The target was an ArsR family transcriptional regulator from Bacteroidota, possibly a single domain of it.

Target sequence: MKLINFDQQELEQKSEALKAMAHPVRLAILQYLIENKKLSVTEIHELLNMEQATTSHHLGILKNRGVLASQRDGKNTFYFIRNEQMKKLVETIISAKI

Starting antibody Fv, with each chain numbered sequentially: VH: QVQLVQSGAEVKKPGSSVKVSCKASGGSSSSSGISWVRQAPGQGLEWMGWISRILGIPNYAQKFQGRVIITADESSNTAYMELNSLKSEDTAVYYCAKLSIIRNEKKGDGVAFALDIWGQGTMVTVSS VL: DIVLTQTPLSLPVSLGDQASISCRSSQSLEGILGNSRLHWYLQKPGQSPKLLIYKVSNRFSGVPDRFSGSGSGTDFTLKISRVEAEDLGVYFCSQEGENLRTTFGAGTKLELK

Folding the sequences together gives this model.
């Protein structure tokens, strides 16, 4: 009999998404993506004033852990927040005063 | 409407330093950061560097590397440019300008980065 | 660093004339996402520069349609179809390179004959 049942896989996925956001550079990336809807790797690294390889690494973490999605448009890859629910979560984190 | 208001004119001796402030008002979420550009009397525009808005990481023109320090204070919404070891050829008007993200909705275009709002300028005179 | 060479450095005109200002870059500005980060600014006497044209051909907000920009690669042009008194001043081209490093042309002074 299951009185309390937590979906362990869903809890792990939520945990990985939170861990992906727990970095100053990745929060800065998320803030720019809230402000600009979608951006390429090139646009993001320039906005951060950081190396492209480092920026790509952070984007990969955010994508692989379910925060961002990407879409290829010709020879460029654009990143955006995966869905509206994730966007609301990110907006809350970015706007919170701590 | 965003405005950039700079600190007042300064007269300096060679070998000293100057620190110019640039306060933003009116707010905008589309900014990439603040650039600094100077103009010697009767001369053209010379880019000095910029500072990114969120992470506060500066990038300097090679000519000024080692002499210029660009900073920002988020709590006061103010950027600063400090130029050290002043020489007479550093006599110029110093501008801050907002480096802005401009989106054209044309197909296939990325965003533009351009200096859309400029401060009033700060005259710095270096004389012995 | 990329060098921008403007010609002419001084352009005397009569009101109503067409004016044409050239900006040549030391290397191609065909760049990221297939577009060039080449902009034009006007500095009127005693004023700060103001953005006119961004990304070669796009007029900034409030800029009259008598201003147009064109070009690609290394060669760019700003045209004014009918010069008005308010158009007098110094025109600068600019470009943003890697990491948004900016360079300016030397300027073209548009002045009355």

Every structure here, and every gain, loss or lack of change in binding, is a computed estimate rather than a measurement.

The first step combined heavy S32A and S52T. Heavy S32 had only grazed target Y32 and L47, and heavy S52 lay loosely against target L47, L48 and N49. The calculation strongly favored the pair, and this design became the parent. Heavy T52 now rested on target N49 while heavy W50 lost that contact, and heavy I101 reached target N36. Heavy A32 touched no more than the serine had. Slightly greasier side chains may have seated the loops better, though the contacts hardly explain so large a gain.

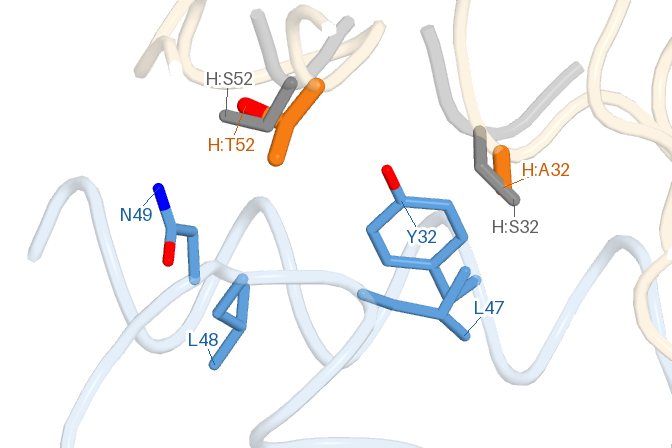
Heavy S52T and S32A near target Y32, L47, L48 and N49, with old side chains in gray, new ones in orange and target residues in blue. In every panel, a dashed line is a polar contact in that particular model; a bond that most other predictions lack is treated as absent in the text.

Next came heavy S29R with light R37Q. Heavy S29 had no stable contact in the parent, whereas light R37 formed a salt bridge with target E46. Predicted binding was weaker. Neither new side chain engaged the target, and although heavy S30 gained a hydrogen bond to target E35, heavy N59 lost one to target N49. The likeliest cost was the missing positive charge opposite E46.

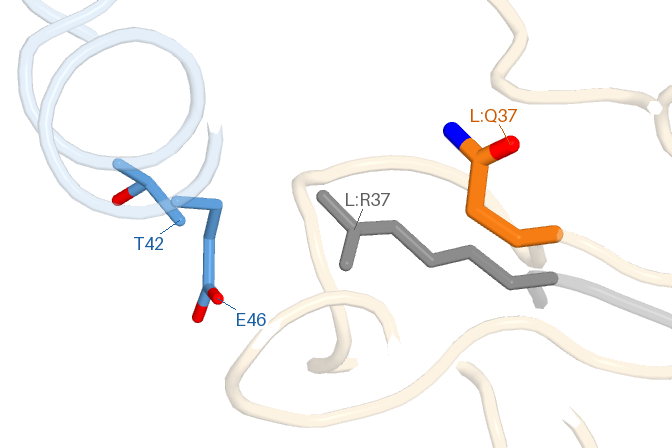
Light R37Q beside target T42 and E46.

The third step made heavy K107G and G110T along with light E30L and L33D. Heavy K107 had brushed target D73, heavy G110 target E43, and light L33 target S40, E43 and N76; light E30 made no lasting contact. The calculation was essentially indifferent, so the parent stayed. Heavy T110 settled against target E43 and F78, but heavy L55 slipped off target L48. The replaced residues were all peripheral, which probably explains the tolerance.

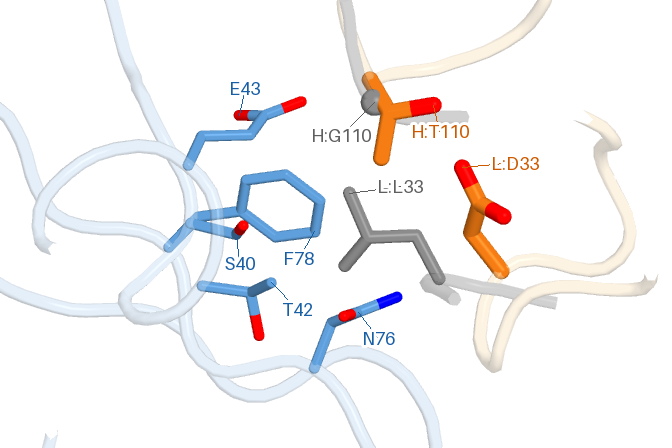
Heavy G110T and light L33D near target S40, T42, E43, N76 and F78.

Heavy R53K and R103L replaced two arginines, the first salt-bridged to target E35 and the second hydrogen-bonded to the backbone of target N36. Together they were predicted to impair binding. Both interactions disappeared, as did the bond from heavy N59 to target N49. Lysine kept the charge but apparently lacked the reach or geometry of arginine, and a leucine side chain cannot donate a hydrogen bond.

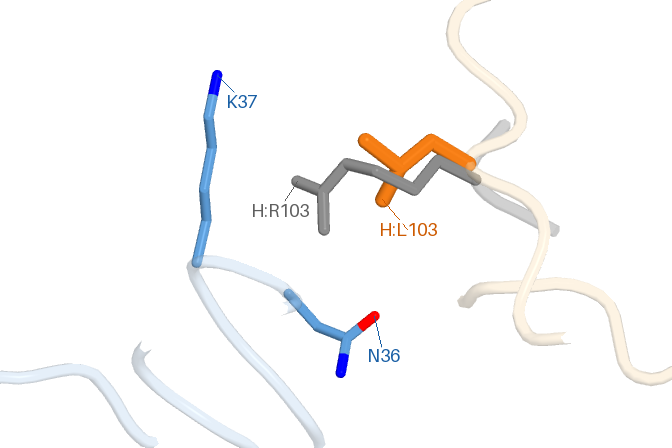
Heavy R103L next to target N36 and K37.

In the fifth step, heavy S29N and R53Q accompanied light N99H. Heavy S29 was free of the target, heavy R53 paired with target E35, and light N99 skimmed target H45, E46 and N49. This set was disfavored by the calculation. Light H99 gained a hydrogen bond to target N49, but heavy Q53 only brushed target Y32 and heavy L55 left target L48. The new bond presumably could not repay the lost salt bridge and packing.

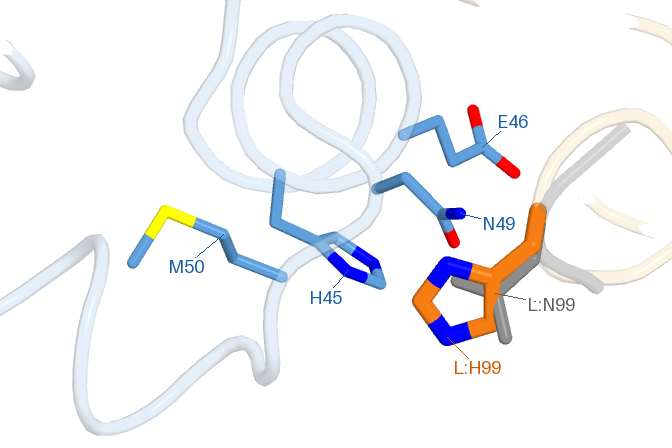
Light N99H among target H45, E46, N49 and M50.

Heavy L55V, V111L and F113I then exchanged one hydrophobic residue for another at three sites. L55 had lain against target A28 and L48, V111 against target L39 and E43, with a backbone hydrogen bond to the latter, and F113 against target E43 and L47. Predicted binding was much weaker. Heavy L111 preserved the valine's contacts, but heavy V55 no longer reached target A28 and heavy I113 scarcely met target L47. Heavy N59 also lost its hydrogen bond. The two smaller side chains probably left nonpolar surface uncovered.

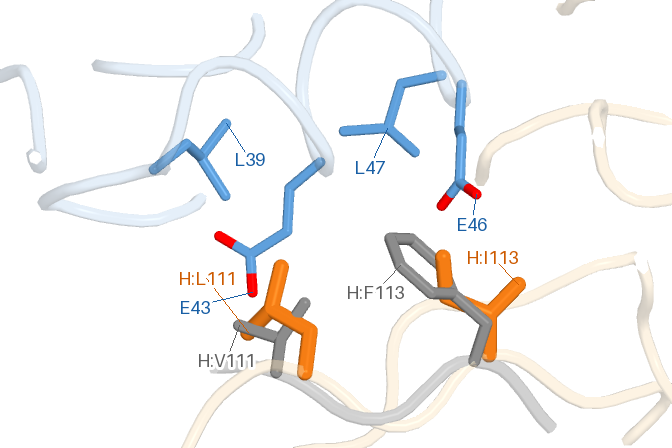
Heavy V111L and F113I against target L39, E43, E46 and L47.

The seventh step introduced heavy R53E, I101V and D109E with light R37I. The two arginines had bridged to target E35 and E46, heavy I101 had nestled among target Y32, N36 and L47, and heavy D109 had grazed target F78. The calculation heavily disfavored the combination. Both salt bridges were gone, and heavy V101 retained only target N36. Placing an acid near target E35 while shortening a well-packed side chain plausibly compounded the damage.

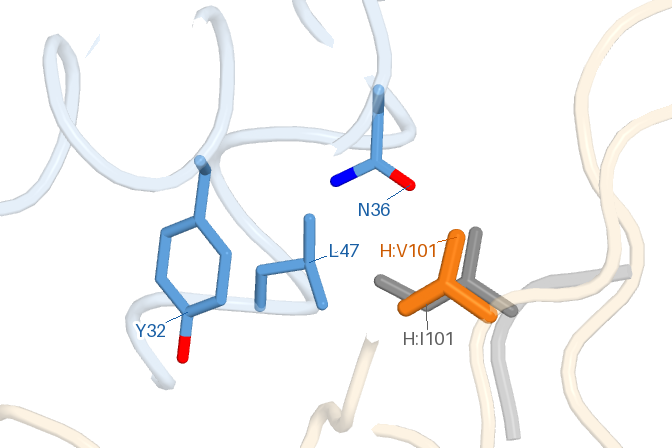
Heavy I101V beside target Y32, N36 and L47.

Heavy L55Y, N59D and D109S were tried with light E98D. Heavy L55 covered target A28 and L48, and heavy N59 hydrogen-bonded to target N49; heavy D109 and light E98 made only glancing contact with target F78 and E46, respectively. These substitutions were predicted to impair binding. Heavy Y55 lay against target P24, V25 and A28 and bonded to the backbone of the first two, but gave up L48, while heavy D59 lost the bond to N49. The tyrosine's extra contacts apparently did not offset those losses.

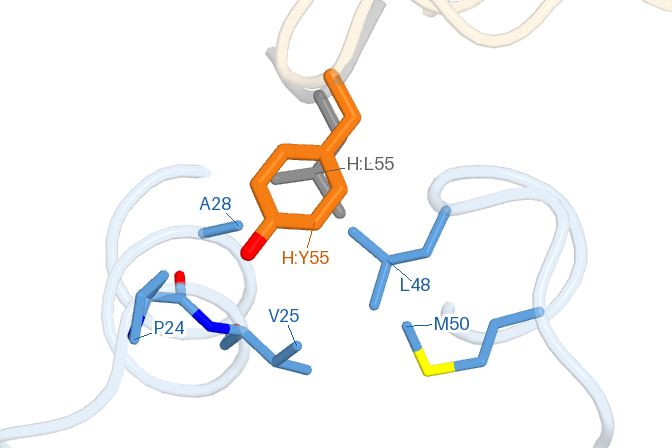
Heavy L55Y among target P24, V25, A28, L48 and M50.

The ninth step was heavy T52L with light G97I and L100Y. Heavy T52 had rested on target N49, light L100 had leaned on target E46, and light G97 had just reached E46 too. Predicted binding fell sharply. The complex could not be modelled with confidence, leaving no new contacts to interpret. All three residues grew, so crowding is a reasonable guess.

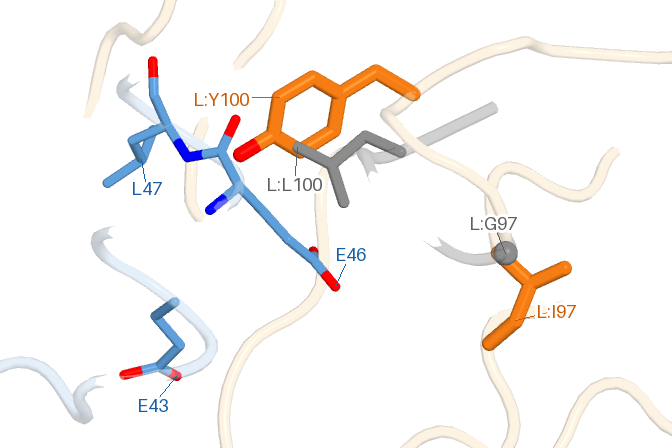
Light L100Y and G97I near target E43, E46 and L47.

Heavy L55T and R103Y followed, altering the leucine on target A28 and L48 and the arginine bonded to the backbone of target N36. The pair was disfavored by the calculation. Heavy T55 traded its packing for a hydrogen bond to the backbone of target L48, and heavy Y103 merely skimmed target K37 and K38. As with valine and tyrosine, threonine at heavy 55 failed to span A28 and L48, suggesting that leucine's shape suited this patch.

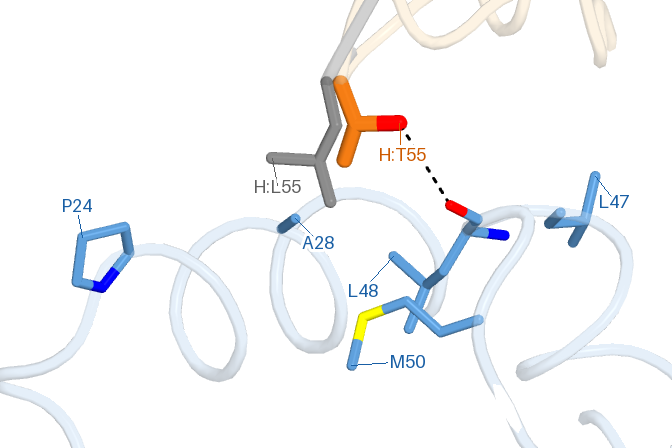
Heavy L55T near target P24, A28, L47, L48 and M50.

The eleventh step combined heavy I54S and I101L with light L100E. Heavy I54 had sat against target A28, Q31 and Y32, heavy I101 against target Y32, N36 and L47, and light L100 against target E46. Predicted binding was far weaker, and no reliable binding mode emerged. Removing hydrophobic bulk from the target helix or putting a glutamate beside E46 could each have been responsible, as could the altered branching at heavy 101.

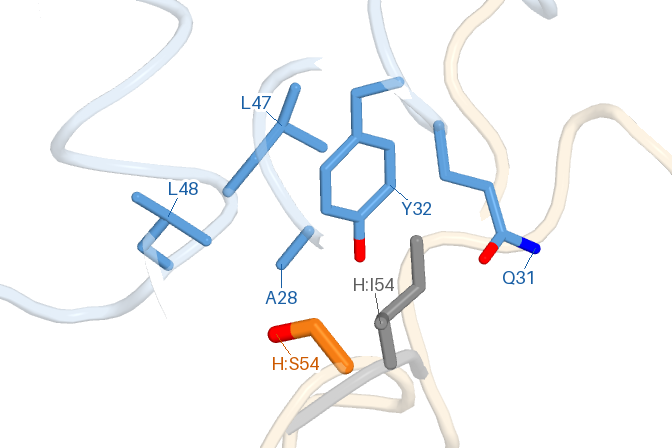
Heavy I54S facing target A28, Q31, Y32, L47 and L48.

With heavy R103H and G110S, the residues replaced were the hydrogen-bond donor to the backbone of target N36 and a glycine grazing target E43. Predicted binding was about the same, and the parent was retained. Heavy H103 both lay against N36 and hydrogen-bonded to it, while heavy S110 added little. Unlike leucine or tyrosine, histidine kept a bond to N36, which may matter more here than a full positive charge.

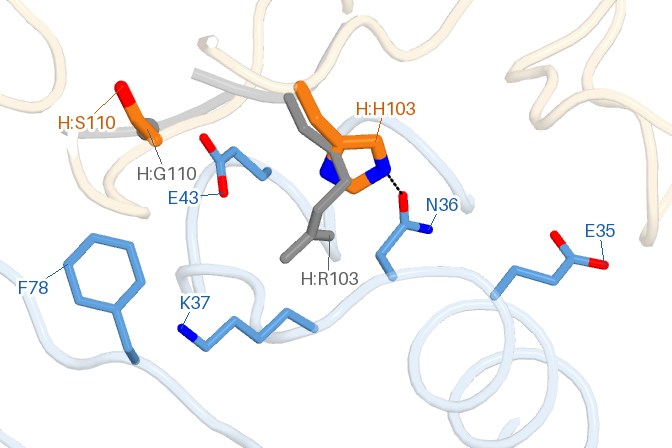
Heavy R103H and G110S near target E35, N36, K37, E43 and F78.

The thirteenth step made heavy S30N, I57S and D109P together with light L33D. Heavy I57 had rested on target N49. The other contacts were faint: heavy S30 with target N36, heavy D109 with target F78, and light L33 with target S40, E43 and N76. The set was predicted to improve binding and became the parent. Heavy S57 added a hydrogen bond to N49 while staying packed against it, and heavy P109 settled onto F78; heavy N30 and light D33 remained marginal. A hydroxyl facing an amide and a proline facing an aromatic ring were both plausible contributors, though neither was tested alone.

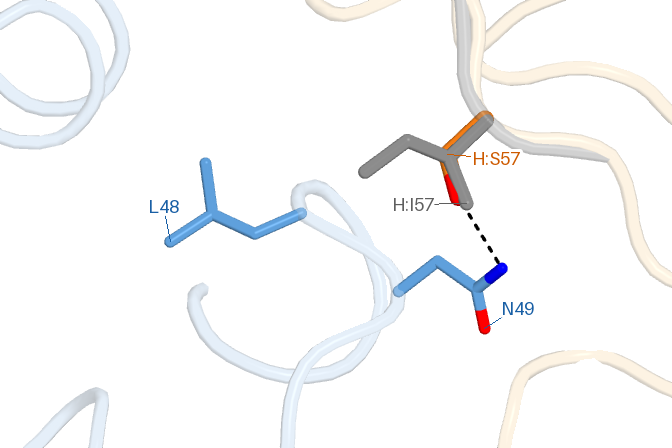
Heavy I57S beside target L48 and N49.

Heavy N30S, A32S and T52S then restored three original serines, alongside heavy R53P. In this parent the first three only brushed the target, around E35 and N36, Y32 and L47, and L47 to N49, respectively, while heavy R53 held its salt bridge to target E35. The calculation strongly disfavored the result. Heavy P53 met target Y32, heavy S52 bonded to the backbone of target L47, and heavy S31 bonded to target Q31 and E35. However, the salt bridge vanished and heavy I101 came off target Y32. Those losses, with the undoing of the first step, probably outweighed the new hydrogen bonds.

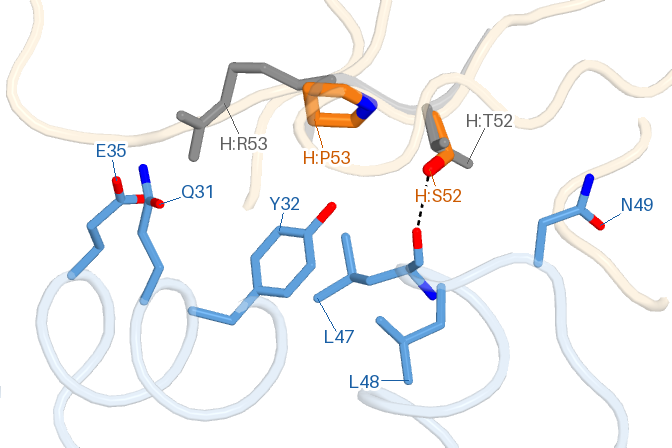
Heavy T52S and R53P near target Q31, Y32, E35, L47, L48 and N49.

The fifteenth step paired heavy I54L and G110H with light I32R. Heavy I54 had covered target A28, Q31 and Y32, heavy G110 had hovered near target E43 and F78, and light I32 had lain against target K75. Predicted binding was stronger, and this design took over as the parent. Heavy L54 kept the same partners. Heavy H110 hydrogen-bonded to target E43 and lay against target N76 and F78, and light R32 bonded to the backbone of target K75. Histidine may have filled space that glycine left empty, but the three effects could not be separated.

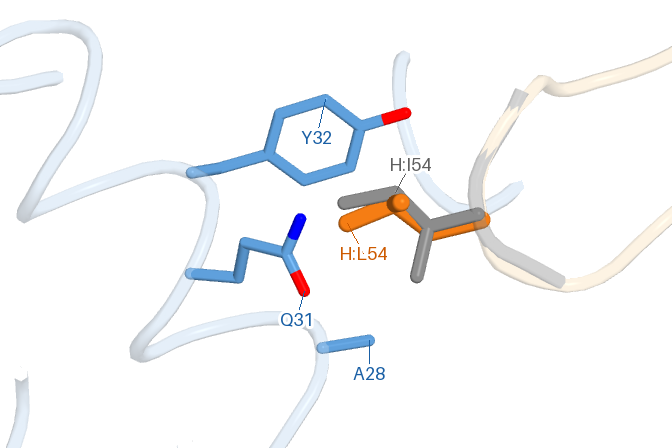
Heavy I54L against target A28, Q31 and Y32.

Heavy N104D and K107G with light S36T changed three residues that had no persistent contact with the target. The calculation registered no real difference, and they were not kept. The new residues also stayed clear of the target. Elsewhere, light D33 gained a backbone hydrogen bond to target N76, while a few contacts dropped out, including a salt bridge from heavy E105 to target K37. These outlying interactions seemed to be exchangeable.

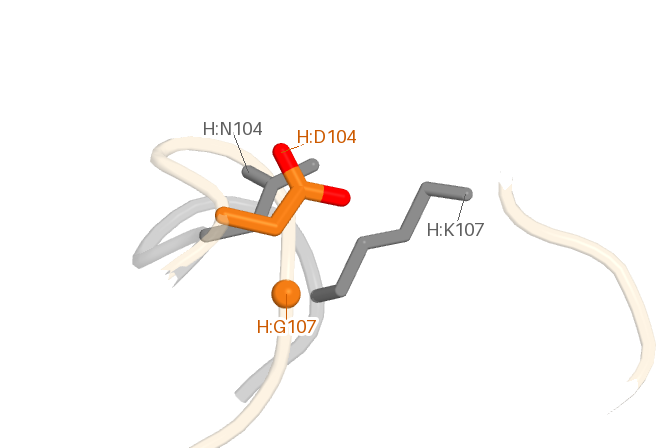
Heavy N104D and K107G, with no target residue close enough to be drawn.

Heavy S57T came next, with light R32M, R37L and N99R. Heavy S57 had hydrogen-bonded to target N49 and light R32 to the backbone of target K75, while target E46 received a salt bridge from light R37 and a backbone hydrogen bond from light N99. The substitutions were predicted to impair binding. All four polar interactions were lost, although heavy T57 still touched N49 and light M32 met target T42. Light R99 bonded to target N49 and lay along M50, so it did not replace the charge at E46, whose loss was again a likely cost.

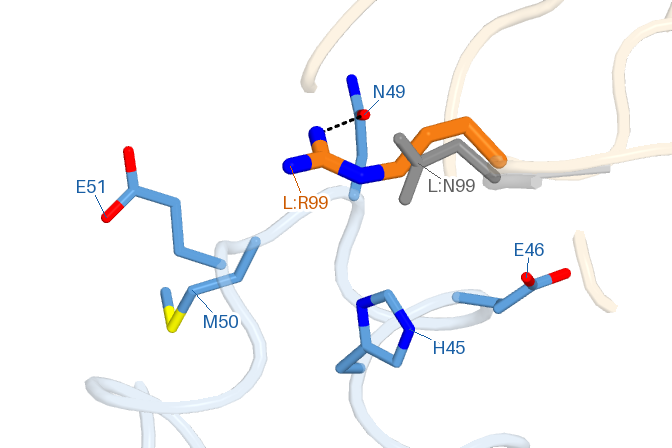
Light N99R near target H45, E46, N49, M50 and E51.

Light R32S and E96I replaced the arginine bonded to the backbone of target K75 and a glutamate with no stable target contact. Predicted binding was effectively unchanged, so the parent stood. Light S32 hydrogen-bonded to target N76 instead, light I96 stayed out of contact, and light N99 lost its backbone bond to target E46. Arginine therefore seemed dispensable at light 32, at least when another polar residue took its place.

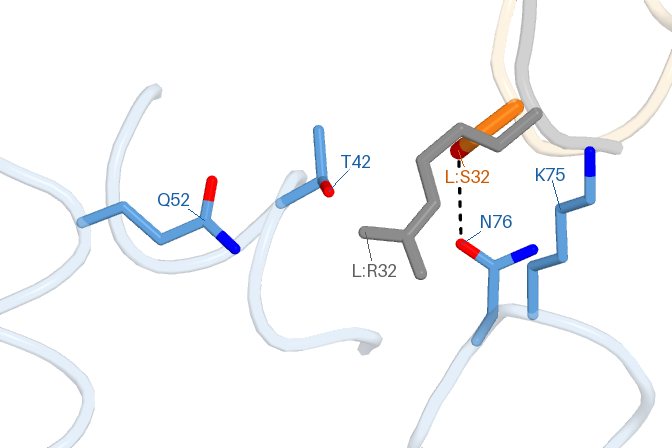
Light R32S among target T42, Q52, K75 and N76.

The best design came from the fifteenth step, carrying heavy S30N, S32A, S52T, I54L, I57S, D109P and G110H with light I32R and L33D. Its interface was modelled confidently, and its predicted binding was much stronger than that of the starting Fv.

Its sequence was: VH: QVQLVQSGAEVKKPGSSVKVSCKASGGSSNSAGISWVRQAPGQGLEWMGWITRLLGSPNYAQKFQGRVIITADESSNTAYMELNSLKSEDTAVYYCAKLSIIRNEKKGPHVAFALDIWGQGTMVTVSS VL: DIVLTQTPLSLPVSLGDQASISCRSSQSLEGRDGNSRLHWYLQKPGQSPKLLIYKVSNRFSGVPDRFSGSGSGTDFTLKISRVEAEDLGVYFCSQEGENLRTTFGAGTKLELK

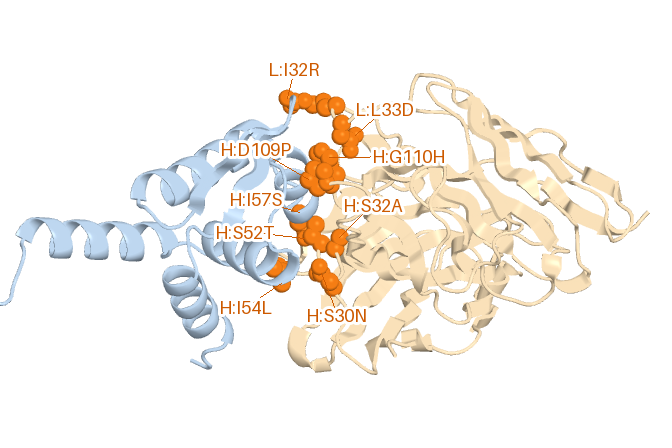
The whole final complex, with the target in pale blue, the binder in pale orange and side chains that differ from the start as orange spheres.

Taken together, the predictions favored a well-fitted hydrophobic center flanked by charge pairs, with the caveat that substitutions always came in groups. The target surface around A28, Y32, L47 and L48 was best covered by leucine or isoleucine at heavy 54, leucine at heavy 55, isoleucine at heavy 101 and phenylalanine at heavy 113. Target E35 and E46 called for arginines at heavy 53 and light 37; every design lacking either was disfavored, even with lysine at heavy 53.

Around this core, the predictions favored threonine at heavy 52, serine at heavy 57 and asparagine at heavy 59 for target N49, and arginine or histidine at heavy 103 to hydrogen-bond with target N36. Proline and histidine at heavy 109 and 110 suited the edge near target F78, while heavy 104 and 107 were tolerant. The changes to avoid, by these calculations, were shrinking the core side chains, placing acids opposite E35 or E46, adding bulk at heavy 52 and light 97 and 100 together, and giving up a salt bridge or core packing for an extra hydrogen bond.